Fitting a nanobody to the helical face of a YpoC-like protein

A helical surface rich in amides and acids poses an awkward chemical problem. Its polar groups are already well served by water, so a binder that covers them must offer replacement partners in the right places while also fitting against the nonpolar patches between them. The target here, a YpoC-like domain-containing protein from Sporosarcina, presented such a surface to a nanobody. All structures and outcomes below are model predictions, and none was checked by experiment.

Target sequence, possibly a single domain of the protein: MNRFSKDLLKPYFEPWDNVKEAIEQMYEENNPGKIEQMEQSIQQYIQLLEYGGTEINDLTGKNEYILLPLNGSERLEFIKKQIHSRYAFVQLSALFDETRKKAARLSVTH

Starting nanobody, numbered sequentially along the chain: EVQLVESGGGVVQPGGSLRLSCVASRIIKRLLVAAWYRQTPGNQRDWLATINILGVKSYADSVKGRFTVSRDNAKNTVYLQMNSLRPEDTALYYCRDMKTGYWGQGTLVTVSS

Predicted complex (target, then binder):
């Protein structure tokens, strides 16, 4: 079972999957509780990236998270800076979904 | 069908304490994110506290330091410990499942001499 298998990644996705609908509801209602839930979810996303590991990008020479999607660093900074905006939730949701798809592709090609 | 049952309300003197409970019924297998609200006549329901399944908590400024939210996952139950109660804490208190948006029926807290 490779490190990108669905079973090994479940503990890294499950916390988000458990809370995302509640967070969406909180943004729709402008509930202040959304902030702590989003901050914890951002930390869970970073833990997922850390589990996925890093590799050197041959084009840039930089060490980059394997599971981080296209423009992921800039998108993550937007989420942190604009956490009061519902669009931060939309972007974090997109990052989780894109990382899930990237991991699925890597699990087959490993 | 979602059902939430609040309990523990009652009459208490100023400075006293109460512990509210919210039990999720058999339709809700796990109460993933729960919140406490309260309502006085003529007003909207005010958010008080939120707790998720992992124990991540948040509080409204009006109750921070006096109220504590907690949970017992084995009992699918969320609690609100209310200390240093004041007459202005008199309200109908609601538990809410934040995933489904469903409300309990409420439990009355009266703080008076």
């Amino acid at each position: 079972m490779n490190r990108f298998s669905k079973d090994l990644l479940k503990p890294y996705f499950e916390p988000w999957d458990n809370v995302k609908e509640a967070i969406e509801q909180m943004y729709e209602e402008n509930n202040p509780g959304k902030i702590e839930q989003m901050e914890q979810s951002i930390q869970q996303y970073i833990q997922l990236l850390e589990y996925g590991g890093t590799e050197i990008n041959d084009l840039t020479g930089k060490n980059e998270y394997i599971l981080l999607p296209l423009n992921g660093s800039e998108r993550l900074e937007f989420i942190k800076k604009q956490i009061h905006s519902r669009y931060a939730f939309v972007q974090l949701s997109a990052l989780f979904d894109e990382t899930r798809k990237k991991a699925a592709r890597l699990s087959v090609t490993h | 069908e979602v059902q939430l049952v609040e309990s523990g309300g009652g009459v208490v003197q100023p400075g006293g304490s109460l512990r509210l409970s919210c039990v999720a019924s058999r339709i809700i297998k796990r109460l993933l994110v729960a919140a406490w609200y309260r309502q006085t006549p003529g007003n909207q329901r005010d958010w008080l506290a939120t707790i998720n399944i992992l124990g991540v908590k948040s509080y409204a400024d009006s109750v921070k330091g006096r109220f504590t939210v907690s949970r017992d996952n084995a009992k699918n139950t969320v609690y609100l410990q209310m200390n240093s109660l004041r007459p202005e804490d008199t309200a109908l208190y609601y538990c809410r499942d934040m995933k489904t948006g469903y409300w309990g029926q409420g439990t009355l807290v009266t703080v008076s001499s």

The site spanned a target helix bearing P15 to E29, a loop at N31, and a second helix bearing P32 to Q40. The nanobody's CDR1 met the first helix around N18 and A22, and CDR2 lay along the second. From the framework, Y37 hydrogen-bonded to target N31 and W47 covered N31, P32 and G33. In CDR3, R96 formed a salt bridge with target E29. Each mutant was compared with the parent, meaning the best design up to that point.

The first mutant, T50S+S58P, altered CDR2, where T50 grazed target M26, N31, G33 and Q37, and S58 rested against E36. By the model, it was far less likely to bind. P58 lay against target G33 and E36, S50 only brushed M26, and the backbone of binder V56 lost its hydrogen bond to target Q37. Proline restricts the backbone and may have displaced this strand, though the smaller serine could also have mattered.

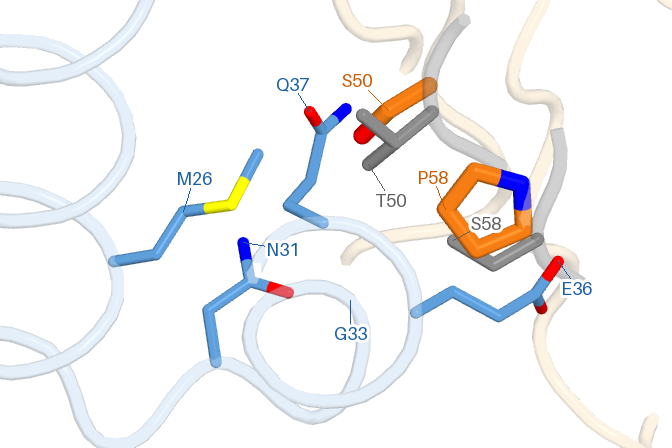
T50S+S58P near target M26, G33, E36 and Q37, with old side chains in gray, new ones in orange and target residues in blue. Each close-up shows one of several predicted models, with close polar atoms joined by dashes; the text goes by what most predictions agree on, which may be fewer bonds.

In L54E+K99R, the CDR2 leucine had only skimmed target P15 and Q40, while the CDR3 lysine lay against E21. The model judged this mutant more likely to bind, and it became the parent. R99 kept the contact with target E21 and added a salt bridge, while E54 remained peripheral. Arginine's broad guanidinium group pairs well with a carboxylate, a plausible source of the gain, although the two edits were not separated.

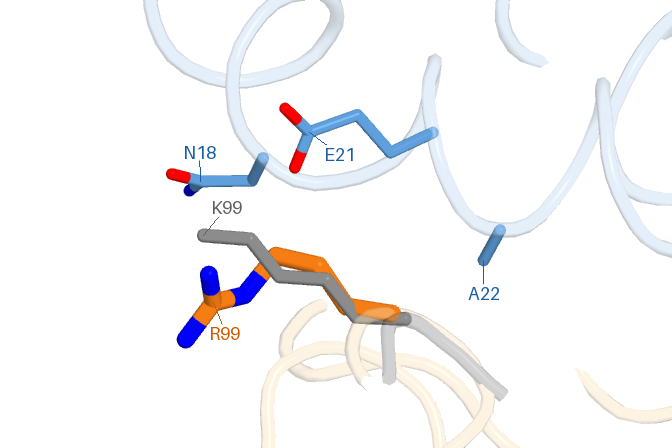
K99R beside target N18, E21 and A22.

I53L+S58G changed a CDR2 isoleucine that brushed target N18 and the serine resting on E36. Binding became more likely in the model, so both edits were carried forward. L53 still only brushed N18, G58 had little contact with E36, and binder R99 lost its salt bridge. The contacts did not explain the gain, though glycine may have let the strand settle more comfortably beside the helix.

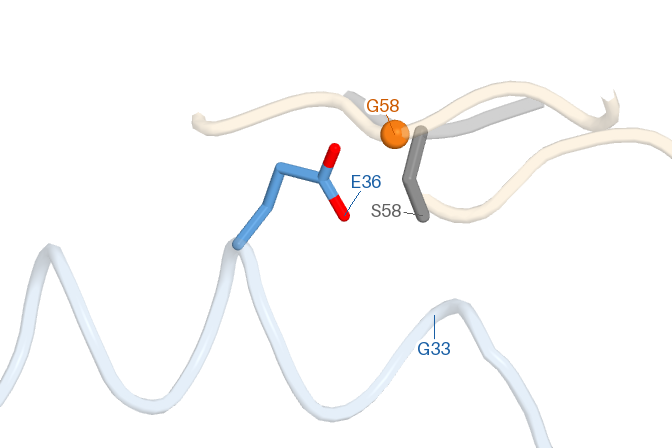
S58G opposite target G33 and E36.

L32Q+R99L put an amide in place of the CDR1 leucine on target N18, and a leucine in place of the arginine on E21. This mutant was less likely to bind, by the model. Q32 touched target N18 and V19 and hydrogen-bonded to the backbone of A22, and L99 met E21 and A22. Binder V33 shifted from target V19 toward M26. The added contacts may not have repaid the cost of burying an amide or removing a positive charge near an acid.

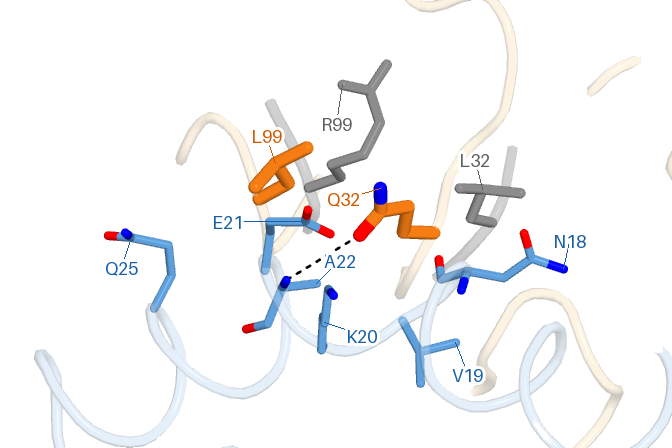
L32Q+R99L among target N18, V19, E21, A22 and Q25.

N52T+E54G came next, both in CDR2. N52 had touched target V19 and Q37 and hydrogen-bonded to the latter, and E54 now rested on P15. The modelled likelihood of binding fell sharply. T52 kept only V19, G54 made no lasting contact, and binder V56 lost both its contact with target E36 and its backbone bond to Q37. Threonine's shorter reach probably left Q37 poorly partnered.

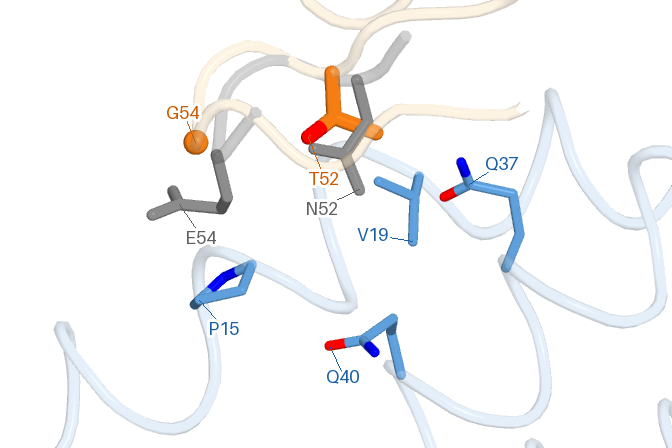
N52T+E54G with target P15, V19, Q37 and Q40.

L32Y+E54L placed an aromatic ring where leucine met target N18 and restored leucine where glutamate met P15. The model found the pair less likely to bind. Y32 gained no new partner, and L54 merely grazed target Q40. Binder N52 also left target V19, and R99 left E21, suggesting a slightly shifted fit that could have come from either edit.

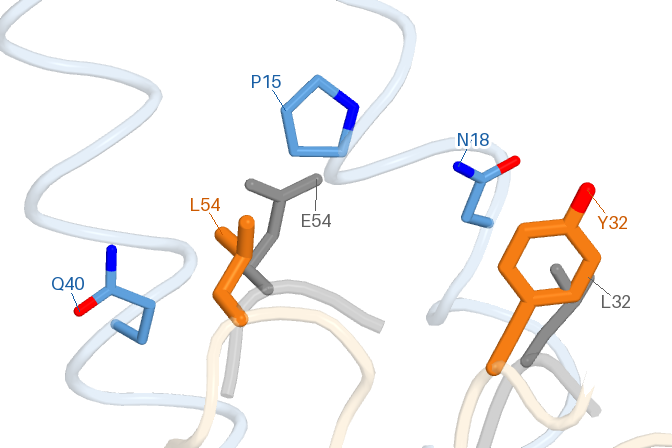
L32Y+E54L near target P15, N18 and Q40.

R30K+T50N combined a CDR1 position that had no persistent target contact with the threonine now lying against target M26. The result was more likely to bind in the model and became the new parent. K30 stayed clear of the target, but N50 hydrogen-bonded to Q37 and to the backbone of G33. Glycine leaves a helix backbone exposed, and asparagine's amide can both donate and accept hydrogen bonds. This probably outweighed the contacts that binder N52 and V56 lost with target V19 and E36.

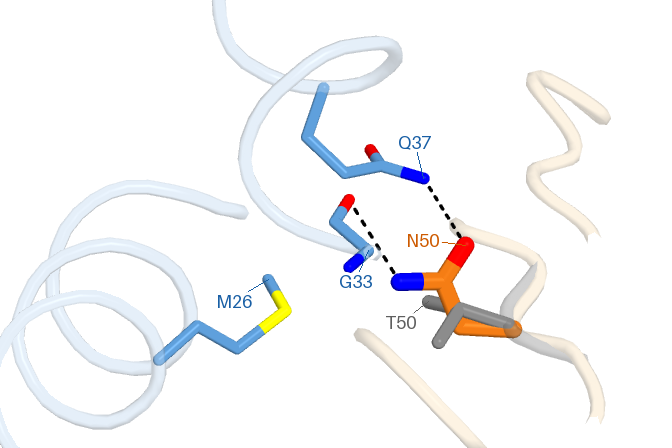
T50N facing target M26, G33 and Q37.

N52L+R99Q replaced the asparagine bonded to target Q37 and the arginine against E21. By the model, binding was much less likely, and the nanobody could not be placed reliably on the target. Leucine is close to asparagine in size but its side chain cannot hydrogen-bond, so Q37 would have lost a partner. Removing the charge at binder position 99 may have added to the damage.

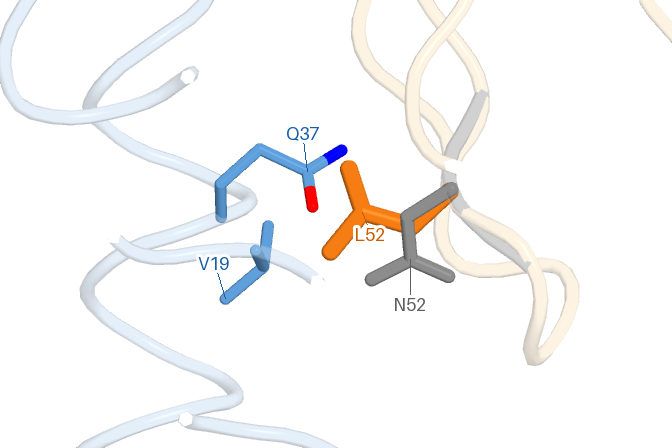
N52L, laid onto the parent's pose, beside target V19 and Q37.

G58N+R99A gave a side chain to the glycine that skimmed target E36 and trimmed the arginine on E21. This mutant, too, was far less likely to bind in the model. N58 touched target G33 and hydrogen-bonded to E36 and Q37, while A99 made only faint contact. However, binder Y37 lost its bond to target N31, and both W47 and N50 lost their hold on G33. The new side chain seemed to make its bonds at the expense of established ones.

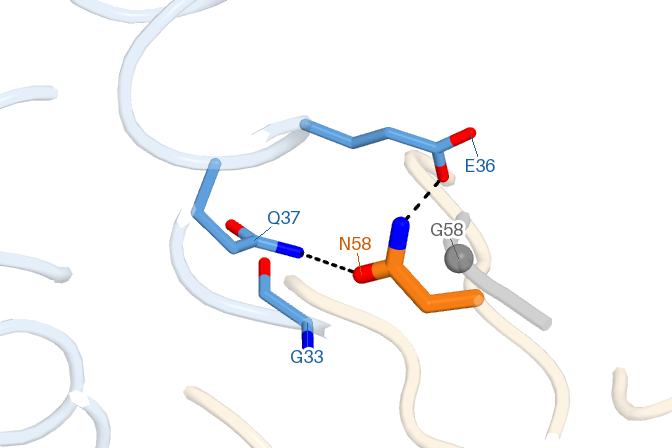
G58N with target G33, E36 and Q37.

E54M+G58K swapped the glutamate on target P15 for methionine and set a positive charge where glycine faced E36. The model rated binding much less likely. M54 only grazed the target, whereas K58 formed a salt bridge with E36 and pressed against P32 and G33. Binder Y37, W47 and N50 lost the same interactions as with N58, although N50 found a new bond to target N31. That repetition suggested crowding at position 58, despite the matching charge.

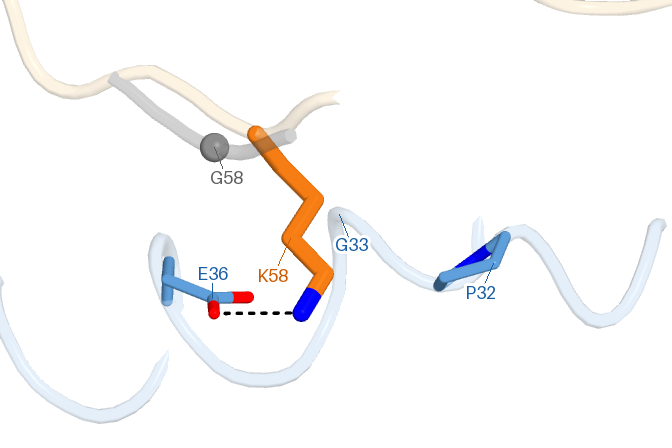
G58K alongside target P32, G33 and E36.

V56Y+G58H brought two rings into CDR2. V56 had touched target Q40 and bonded to Q37 through its backbone, and G58 had skimmed E36. The predicted chance of binding dropped steeply. Y56 still met target Q40 but lacked the backbone bond, and H58 lay against E36 and Q37. Binder N50 lost its hydrogen bonds to both G33 and Q37, as though the added bulk had pushed the strand out of position.

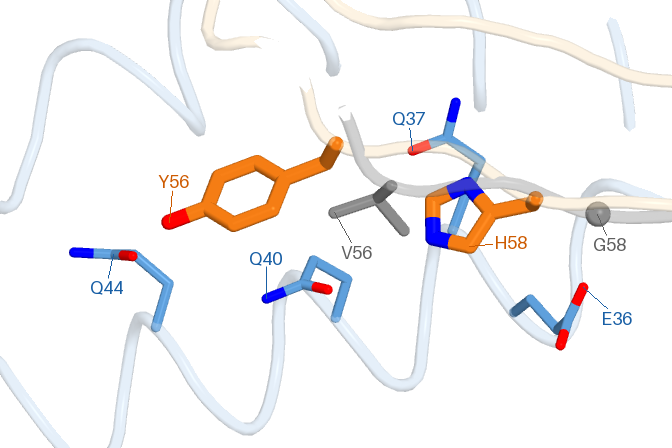
V56Y+G58H along target E36, Q37, Q40 and Q44.

N50G+K57R removed the amide bonded to target G33 and Q37 and changed a CDR2 lysine that brushed E36 and Q37. The mutant was far less likely to bind, by the model, which found no dependable binding arrangement. K57R conserved the charge at a marginal contact, so the lost bonds and empty space at position 50 were the likelier cause.

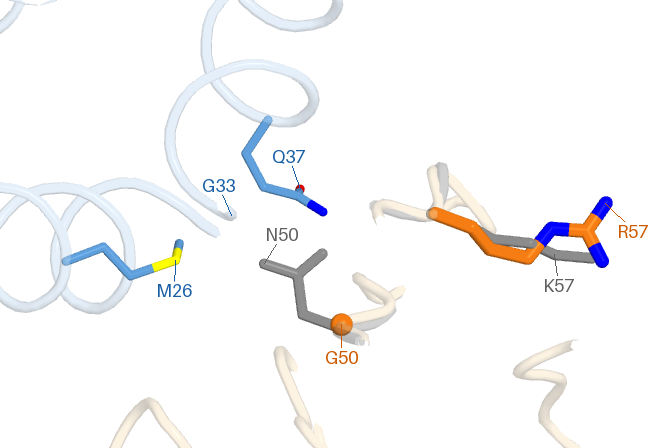
N50G+K57R, laid onto the parent's pose, with target M26, G33 and Q37.

K57Y+M98F changed that same lightly touching lysine and the CDR3 methionine resting on target M26. Binding again became much less likely in the model. Y57 stayed marginal, and F98 spread over target A22, Q25 and M26. Meanwhile binder N50 lost its bond to the G33 backbone and R99 left E21. A rigid ring may have wedged the surfaces apart where flexible methionine could adapt.

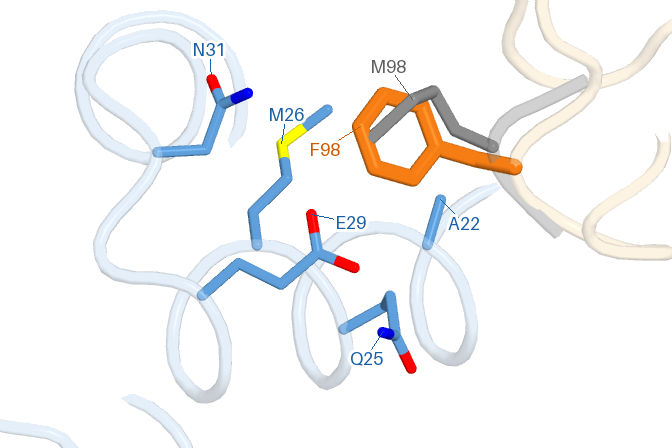
M98F among target A22, Q25, M26, E29 and N31.

L32I+R99K exchanged the leucine on target N18 for its isomer and returned the arginine on E21 to lysine. The model considered this mutant far less likely to bind. I32 reached target V19 while binder V33 lost it, K99 only grazed the first helix, and N50 lost its bond to target Q37. Small changes of shape apparently spread across the interface, though the contacts did not fully explain so large a drop.

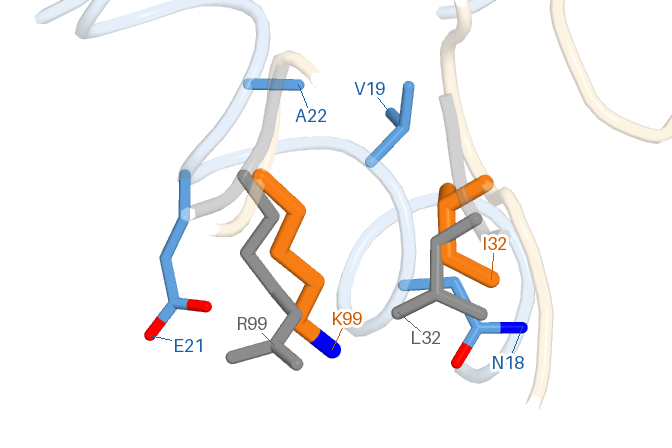
L32I+R99K near target N18, V19, E21 and A22.

V33I+N50T enlarged the CDR1 valine on target V19 and A22 and restored threonine in place of the asparagine bonded to G33 and Q37. The modelled prospect of binding was much poorer. I33 extended to target Q37, but T50 made only light contacts and no hydrogen bonds, and binder E54 and R99 lost their partners. This fitted an important role for N50, though the larger I33 may have shared the blame.

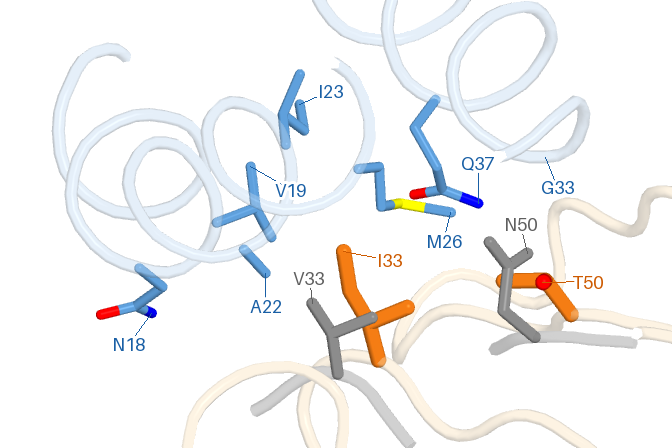
V33I+N50T with target V19, A22, M26, G33 and Q37.

L32I+N52H paired the isomer swap at target N18 with a change to an asparagine bonded to Q37. By the model it was much less likely to bind, and its position on the target was uncertain. Histidine can hydrogen-bond, but its ring may not have fitted the asparagine's space. I32 had already appeared in a poorly ranked mutant, so either edit could have been responsible.

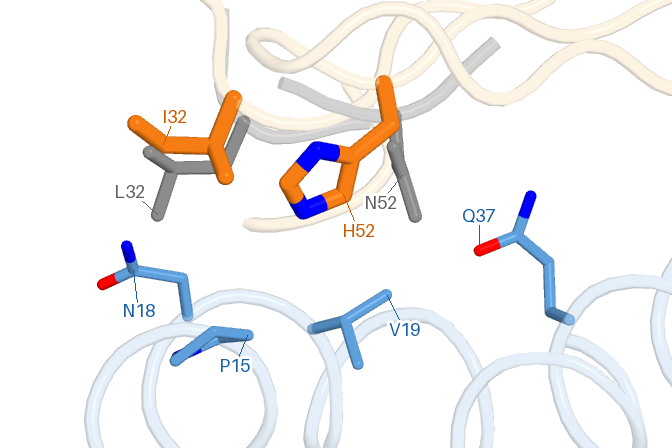
L32I+N52H near target P15, N18, V19 and Q37.

L32I+N50H again changed the leucine on target N18, this time with the asparagine linking G33 and Q37. Binding was predicted to be far less likely, with no trustworthy placement from which to read contacts. A ring was probably too bulky so near the target backbone, although I32 again clouded the interpretation.

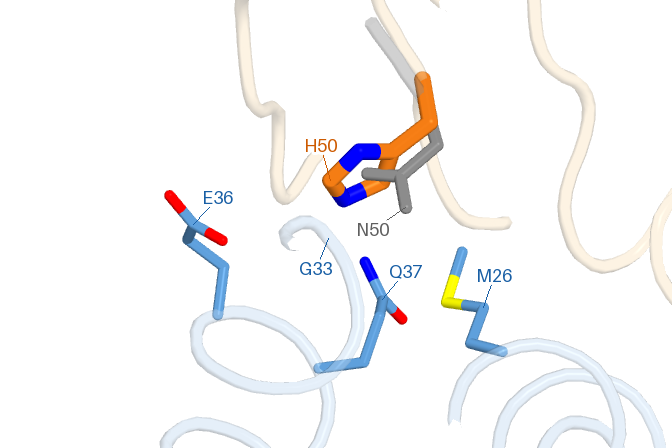
N50H opposite target M26, G33, E36 and Q37.

V33I+N52T altered the valine on target V19 and A22 along with the asparagine against Q37. The model put the likelihood of binding far below the parent's. I33 kept only A22, and T52 touched V19 instead of Q37. The hydrogen bonds from binder N50 and the V56 backbone also vanished. Both mutants carrying T52 had lost that backbone bond, suggesting that N52 helped hold its neighbors in place.

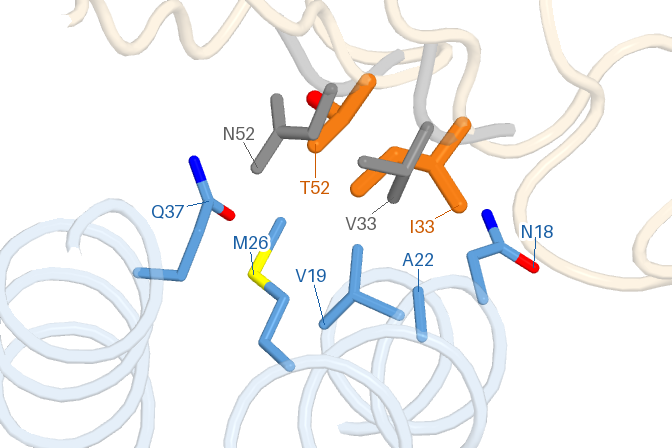
V33I+N52T among target V19, A22, M26 and Q37.

The best design overall was the parent established by R30K+T50N, carrying R30K+T50N+I53L+L54E+S58G+K99R relative to the start. By the model it was far more likely to bind than the starting nanobody, and its interface was predicted with confidence.

Final sequence: EVQLVESGGGVVQPGGSLRLSCVASRIIKKLLVAAWYRQTPGNQRDWLANINLEGVKGYADSVKGRFTVSRDNAKNTVYLQMNSLRPEDTALYYCRDMRTGYWGQGTLVTVSS

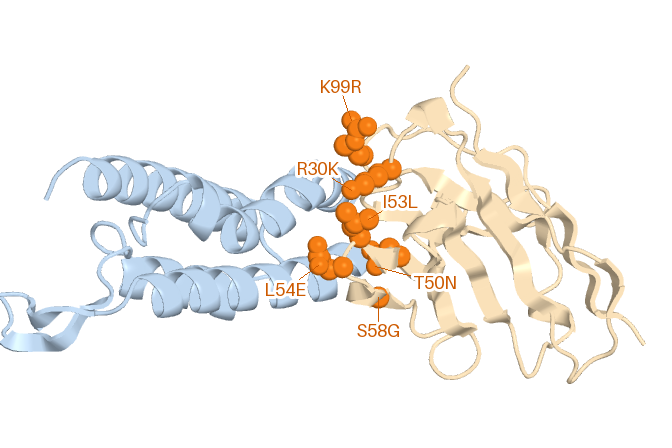
The whole final complex, with the target in pale blue, the binder in pale orange and side chains that differ from the start as orange spheres.

For this target, the predictions favored a compact hydrogen-bond network around Q37, supplied by asparagines at binder positions 50 and 52 and the backbone of V56, with N50 also reaching the target's G33 backbone. Glycine at binder position 58 appeared to leave room for this network and for Y37 and W47 around the target's N31 loop. On the first helix, the favored binder residues were the modest nonpolar L32, V33 and M98 against target N18, V19, A22 and M26, with E54 by P15 and arginines at 96 and 99 facing E29 and E21. Because edits came in pairs, these individual preferences remained inferences. The model disfavored mutants that replaced either asparagine, added bulk at 58, or put rings or isoleucines into the existing nonpolar contacts, even when they gained a new hydrogen bond or salt bridge.